Side-chain edits in a nanobody designed against a cupin domain-containing protein

The target was a cupin domain-containing protein from the Terrabacteria group.

Target sequence: MKIDFDAIPEERLEHFKDGEGCLVAKRYIDDSVTILNGYLEKGSSIGMHGHIGSTETVYVFKGVGKMICDGVEEPMTAGSVSYCPEGHTHSLVNTGDEPLYFMGVVPKVNGN

Starting nanobody, numbered sequentially rather than by an antibody scheme: EVQLVESGGGLVQAGGSLRLSCVASGITFSRPFTAWYRQPPGNERDWVATIDDDGTYYADSVKGRFTVSRDNAKNTLYLQMNSLEPEDTATYYCWDVKHRIWGQGTLVTVSS

The predicted pose of the binder on its target:
């Protein structure tokens, strides 16, 4: 099915997951998956967090940032994909001067 | 049939308080993300507050004055609005992120 993000209202989530600044996002949620389409403003991050009962894949469309994966930094630019397996931690950080545009896909695992 | 019904709006003097309710029928709020939005006269719908599994989030304009909460046993989302200002005048809507539905809205008018 096609997800119509134009029909999903935007949220401005300051200090998301105890991060810095603002995540501006549209979230599609059902019983199996969360799909987040949005951007981190300049100076912003999604705070360090873990995935229990889920995984996360992040695809960056535009901007310059990094993913901190279990404490290890990896650059994220347009076309980059980061995968956080269950039981691991990560944090997405905008390191550029422009918004960092990404999609996050968070499927549930093991009956969650 | 899934429905959200807002209530608790009305006319209030600046500095006053109101408590809005959003009652869900045909769904449960068990693990759904829910949010409050408001539409000032002649303007687009603006995000106000979100409650999700990770906590509560507020627009800068309402932070410290508004509190979102949820009673899952009653399928009810609340918005406690304190220290109301004329700029808070709007129709307030609840949004169920999981089912992607709006309520009908409840009008809040704040007089100076």
């Amino acid at each position: 099915m096609k997800i119509d993000f134009d029909a999903i209202p935007e949220e401005r989530l300051e200090h998301f997951k105890d991060g810095e600044g603002c995540l501006v996002a549209k979230r599609y949620i059902d019983d199996s998956v969360t799909i987040l389409n949005g951007y981190l403003e300049k100076g912003s991050s999604i705070g360090m967090h873990g995935h229990i009962g889920s995984t996360e894949t992040v695809y960056v469309f535009k901007g310059v940032g990094k993913m901190i994966c279990d404490g290890v930094e990896e650059p994220m630019t347009a076309g980059s994909v980061s995968y956080c397996p269950e039981g691991h931690t990560h944090s997405l950080v905008n390191t550029g001067d422009e918004p960092l545009y990404f999609m996050g896909v968070v499927p549930k695992v093991n009956g969650n | 049939e899934v429905q959200l019904v807002e209530s608790g709006g009305g006319l209030v003097q600046a500095g006053g308080s109101l408590r809005l309710s959003c009652v869900a029928s045909g769904i449960t709020f068990s693990r759904p993300f829910t949010a409050w939005y408001r539409q000032p006269p002649g303007n687009e719908r603006d995000w106000v507050a979100t409650i999700d599994d990770d906590g509560t989030y507020y627009a800068d304009s309402v932070k410290g004055r508004f509190t979102v909460s949820r009673d899952n046993a009653k399928n009810t989302l609340y918005l406690q609005m304190n220290s109301l200002e004329p700029e808070d005048t709007a129709t307030y809507y609840c949004w169920d992120v999981k089912h992607r539905i709006w309520g009908q809205g409840t009008l809040v008018t704040v007089s100076s």

All structures and binding effects described here were computed predictions, not laboratory measurements.

1. The predicted effect of Y57E, in CDR2, on the starting design's affinity was detrimental. Binder Tyr57 had rested against target Leu13 and Phe16, whereas the candidate could not be placed with confidence. A charged glutamate was probably a poor partner for these two nonpolar side chains.

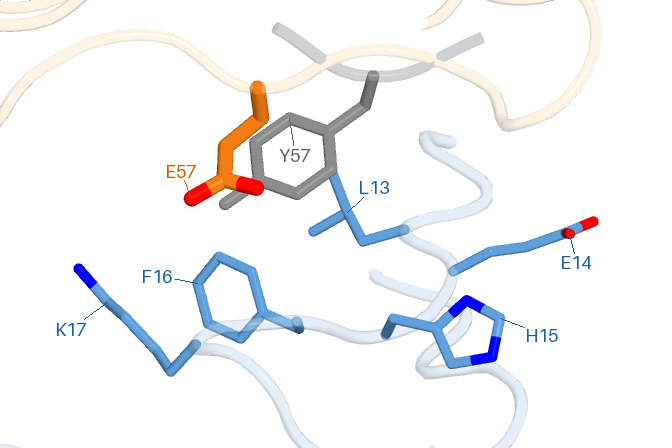
Y57E near target Leu13 and Phe16, with the old side chain in gray, the new one in orange and target residues in blue. In every panel, a dashed line is a polar contact in that particular model; the description keeps to bonds found in a majority of the models.

2. Placed in the incumbent, still the starting design, Y57M seemed strongly unfavorable to predicted binding. No reliable pose emerged. Methionine is nonpolar but flexible, so target Leu13 and Phe16 may have needed the flat face of a ring.

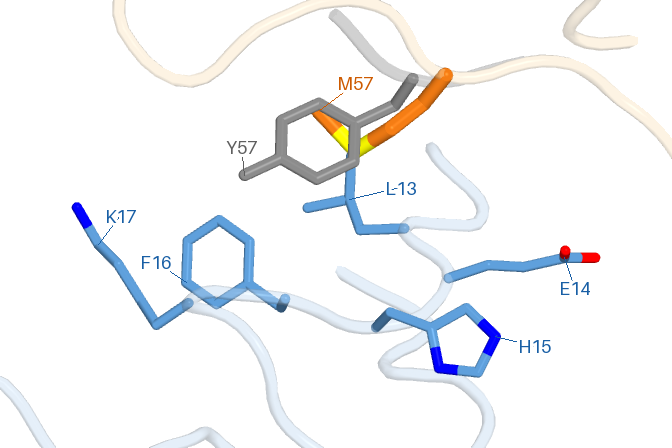
Y57M beside target residues Leu13 to Lys17.

3. Compared with the incumbent, Y57L produced much looser modelled binding. The candidate's position on the target was uncertain. Branched leucine did not substitute for tyrosine either, suggesting that hydrophobicity alone was insufficient against target Leu13 and Phe16.

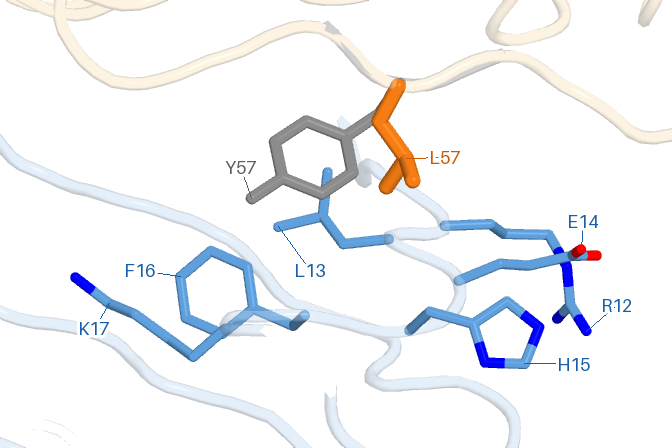
Y57L laid onto the earlier design's pose, with target residues Arg12 to Lys17.

4. The expected effect of D54L, in CDR2, was severely detrimental to affinity. Binder Asp54 had lain against target Lys17 and formed a salt bridge with it. Leucine cannot pair with a charge, which may explain why no dependable complex was obtained.

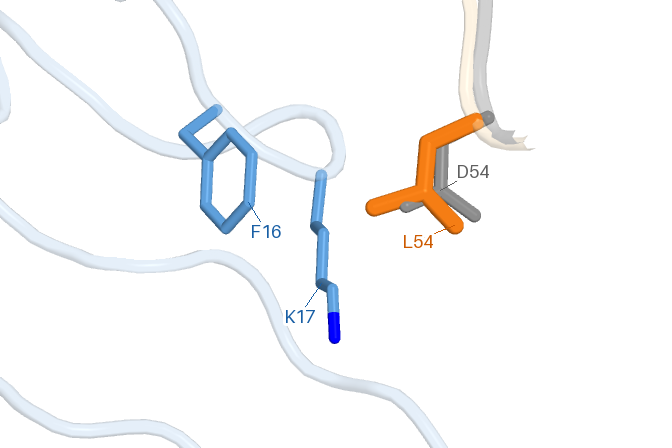
D54L with target Phe16 and Lys17.

5. In CDR3, R100H appeared unfavorable to computed binding. Binder Arg100 had leaned on target Tyr28, and the shorter histidine perhaps could not reach it, although the candidate's pose was too uncertain to tell.

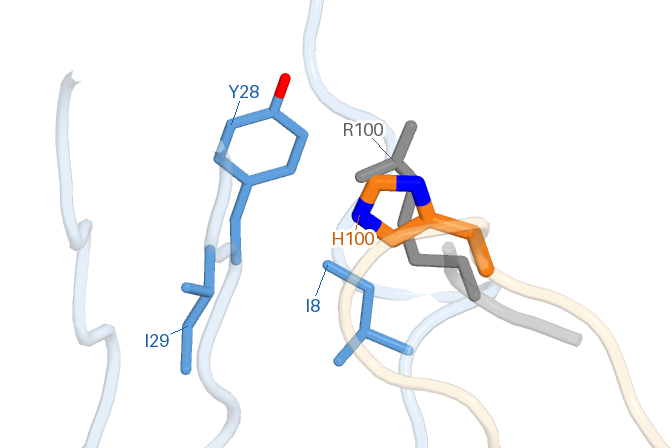
R100H near target Ile8, Tyr28 and Ile29.

6. R100Y gave much tighter predicted binding than the starting design, and this candidate became the incumbent. In place of the arginine's contact with target Tyr28, Tyr100 packed against target Ala7 and Ile8 and hydrogen-bonded to the Asp4 backbone. A ring tipped with a hydroxyl plausibly suited both roles. Elsewhere, binder Tyr37 gained a hydrogen bond to the target Pro9 backbone, and binder Thr50 and Trp95 gained packing against target Glu11 and Ile8, respectively. Binder Asp54 stopped packing against target Lys17.

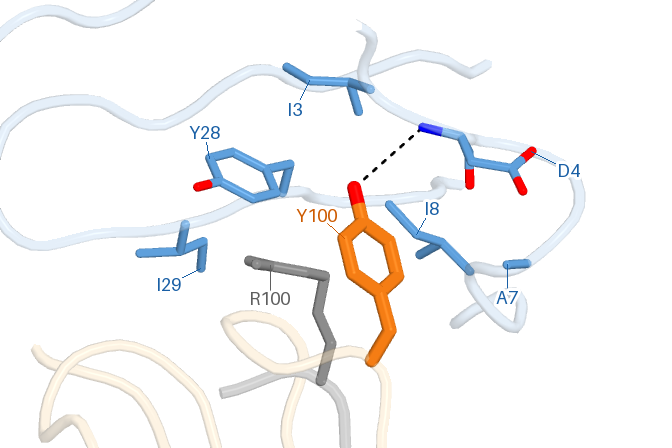
R100Y with target Asp4, Ala7, Ile8 and Tyr28.

7. The modelled effect of V97T, in CDR3, on affinity was strongly detrimental. Binder Val97 had touched target Ile8, Tyr28 and Ile29, but threonine kept only Tyr28. The two are similar in size, so the likely cause was a hydroxyl in nonpolar surroundings. Binder Tyr100 also lost its hydrogen bond and Thr50 its packing, although Asp54 settled back against target Lys17.

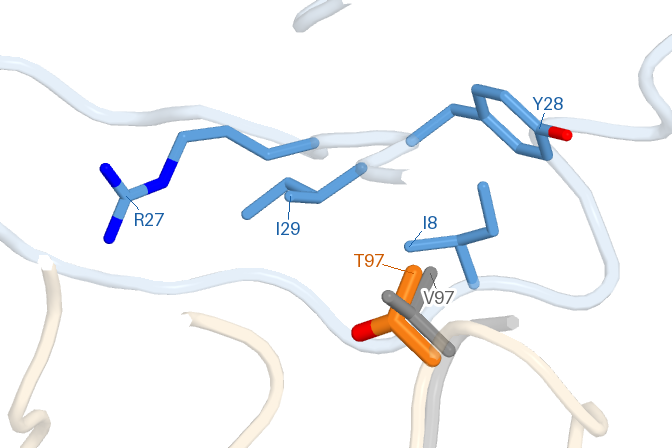
V97T among target Ile8, Tyr28 and Ile29.

8. Y57M, now made alongside Tyr100, was predicted to be highly unfavorable to binding. The incumbent's Tyr57 still lay against target Leu13 and Phe16, and the candidate had no trustworthy pose. The gains around CDR3 apparently did not make this ring dispensable.

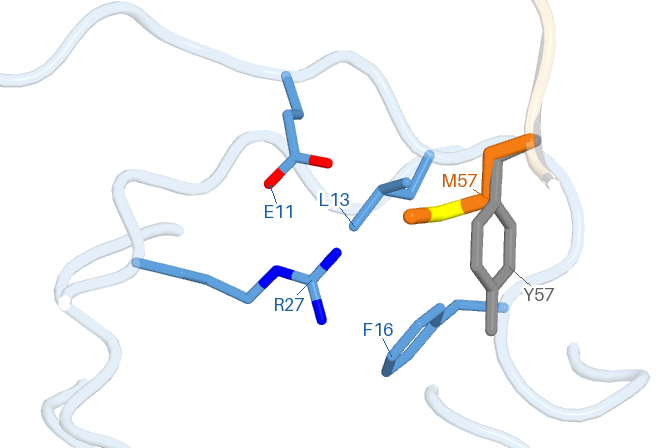
Y57M laid onto the earlier design's pose, with target Glu11, Leu13, Phe16 and Arg27.

9. Relative to the incumbent, T50I in CDR2 produced far looser computed binding. Binder Thr50 had both packed against and hydrogen-bonded to target Glu11. The candidate could not be positioned reliably, perhaps because isoleucine removed the hydroxyl and added nonpolar bulk beside a carboxylate.

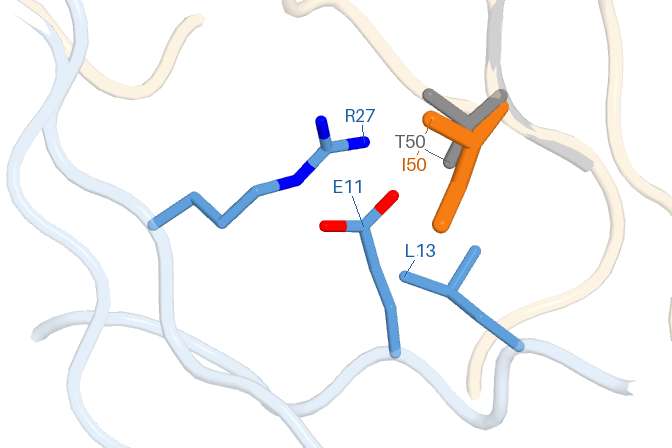
T50I laid onto the earlier design's pose, with target Glu11, Leu13 and Arg27.

10. Essentially no effect on affinity was expected from P32A, in CDR1, and the edit was not kept. Binder Pro32 had contacted target Ile29, while alanine touched both Ile29 and Asp30. A close approach of like charges, binder Arg31 and target Lys108, also disappeared. The proline ring itself thus seemed unnecessary.

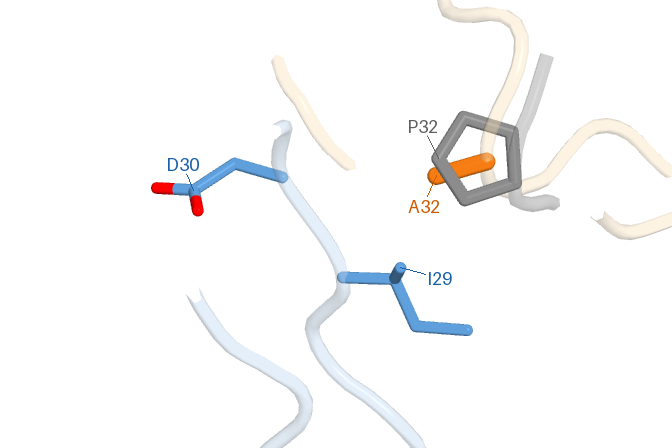
P32A beside target Ile29 and Asp30.

11. Introduced into CDR2, D53R seemed favorable to modelled binding and was carried forward with R100Y. Binder Asp53 had made no consistent contact, whereas arginine hydrogen-bonded to target Thr34 and the Asp30 backbone. Its length and donor groups probably reached partners unavailable to aspartate. Here too, binder Arg31 no longer lay close to target Lys108.

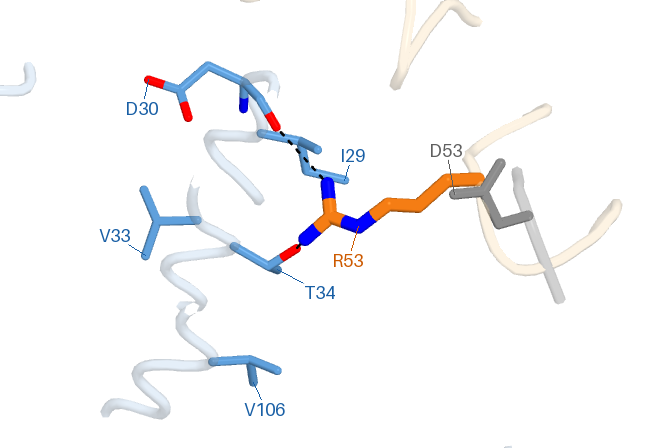
D53R with target Ile29, Asp30, Val33 and Thr34.

12. Against the new incumbent, W95R in CDR3 gave much weaker predicted binding. Binder Trp95 had covered target Ile8 and Pro9, and the candidate lacked a well-defined pose. A flexible, charged side chain presumably could not replace the broad indole on this nonpolar patch.

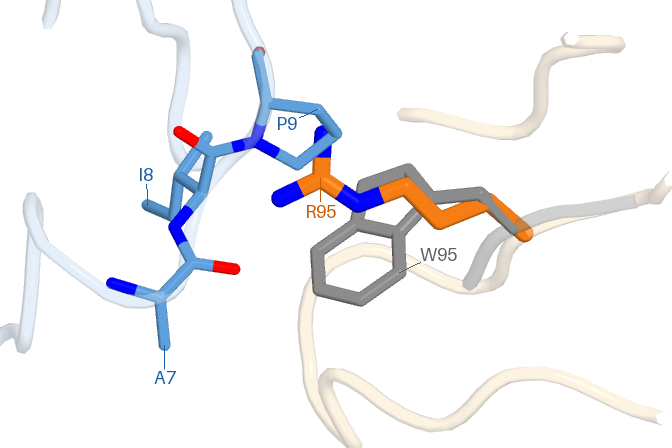
W95R laid onto the earlier design's pose, with target Ala7, Ile8 and Pro9.

13. The computed effect of K98S, also in CDR3, was severely detrimental to affinity. Binder Lys98, salt-bridged to target Asp31 in the starting design, by now only grazed target Tyr28, and serine merely brushed Ile29. These marginal contacts did not explain so large a loss.

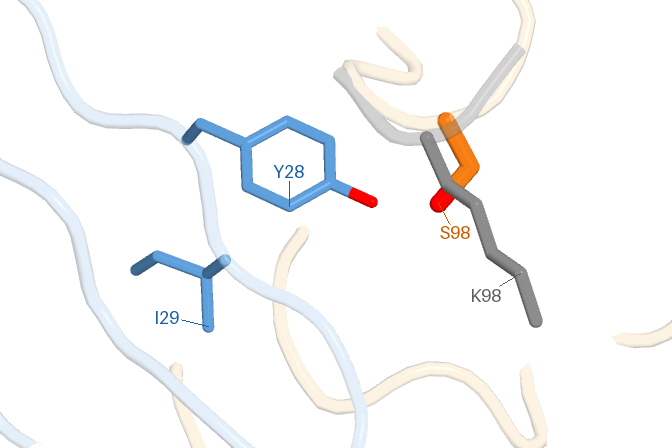
K98S near target Tyr28 and Ile29.

14. In the incumbent's CDR2, D52T appeared very unfavorable to predicted binding. Binder Asp52 had formed a salt bridge with target Arg27. Neutral threonine yielded no credible pose, consistent with a need for negative charge here.

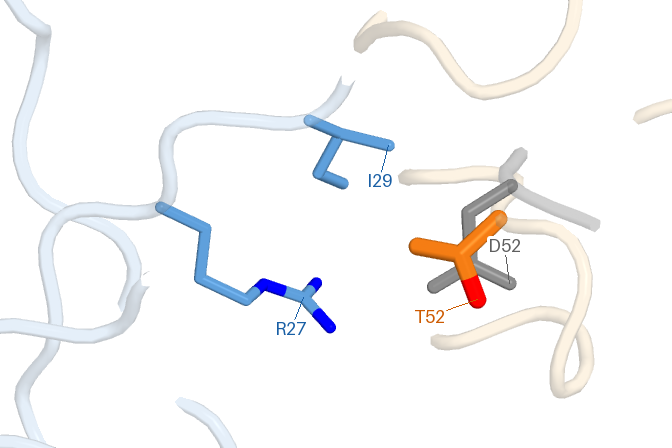
D52T with target Arg27 and Ile29.

15. W95Y produced far looser modelled binding than the incumbent. Tyrosine kept the contact with target Pro9 and added a hydrogen bond to the Ala7 backbone, but lost Ile8. Binder Pro32 also left target Ile29 and Asp30, while binder Arg31 and Arg53 met target Asp31 and Lys108, respectively. The new contacts apparently did not compensate for losing tryptophan's larger surface.

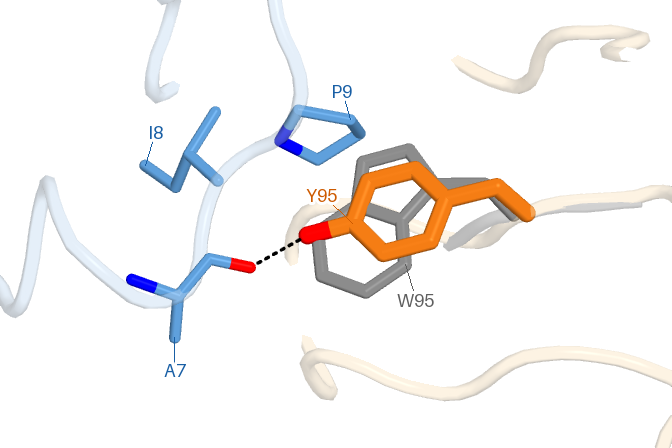
W95Y beside target Ala7, Ile8 and Pro9.

16. The expected effect of F33E, in CDR1, on affinity was detrimental. Binder Phe33 had packed against target Glu11, Arg27 and Ile29. Glutamate retained packing only with Ile29 and brought its charge near Glu11, so both lost surface and repulsion probably contributed.

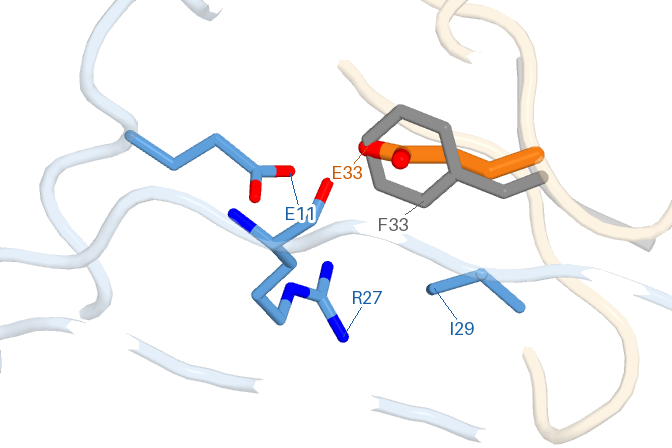
F33E among target Glu11, Arg27 and Ile29.

17. Placed in the incumbent, D52E was predicted to favor binding and was retained. Glutamate preserved the salt bridge to target Arg27 and added packing against Ile29. Unlike threonine, it kept the charge, and its extra methylene plausibly supplied the reach for the new contact.

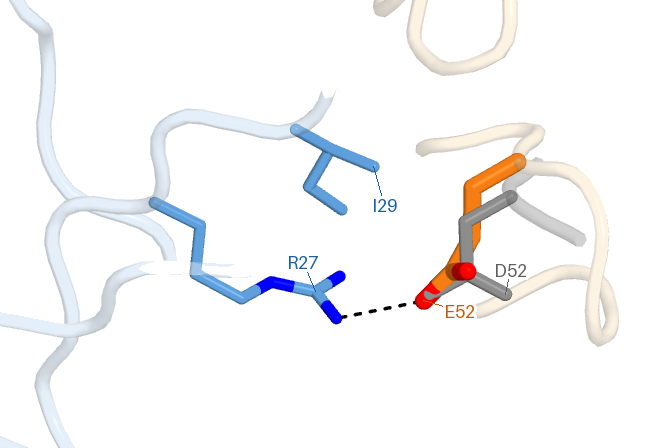
D52E with target Arg27 and Ile29.

The best design overall combined R100Y, D53R and D52E. Its interface was confidently modelled, and its predicted binding was far better than that of the starting nanobody.

Final sequence: EVQLVESGGGLVQAGGSLRLSCVASGITFSRPFTAWYRQPPGNERDWVATIERDGTYYADSVKGRFTVSRDNAKNTLYLQMNSLEPEDTATYYCWDVKHYIWGQGTLVTVSS

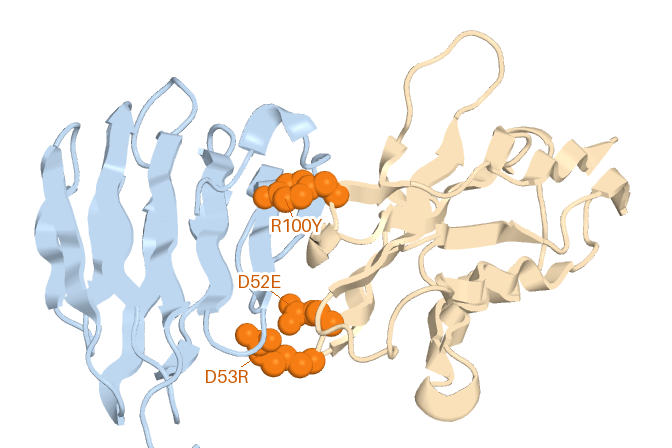
The whole final complex, with the target in pale blue, the binder in pale orange and the side chains changed by D52E, D53R and R100Y as orange spheres.

The predictions favored large rings against the target's nonpolar patches: binder Tyr57 on Leu13 and Phe16, Trp95 on Ile8 and Pro9, and Tyr100 on Ala7 and Ile8, with a hydrogen bond to the Asp4 backbone. Binder Phe33 and Val97 supplied nonpolar surface along target Arg27 to Ile29. Framework Tyr37, Trp47 and Trp102 lined target Pro9 to Leu13, but were never varied.

In CDR2, the predictions favored matched polar partners: a hydroxyl at position 50 for target Glu11, an acid at 52, preferably glutamate, for target Arg27, and a long hydrogen-bond donor at 53. In the final model, binder Arg53 kept its bond to the target Asp30 backbone but not to Thr34, and lay near the like charge of Lys108.

They disfavored non-aromatic replacements at binder position 57, even a smaller ring at 95, a polar group at 97, an acid at 33, and loss of the hydroxyl at 50 or the charge at 52. The neutral replacements tried for Asp54 and Lys98 were also very costly, although neither residue featured in the final interface. Only position 32 accepted an edit with little predicted consequence.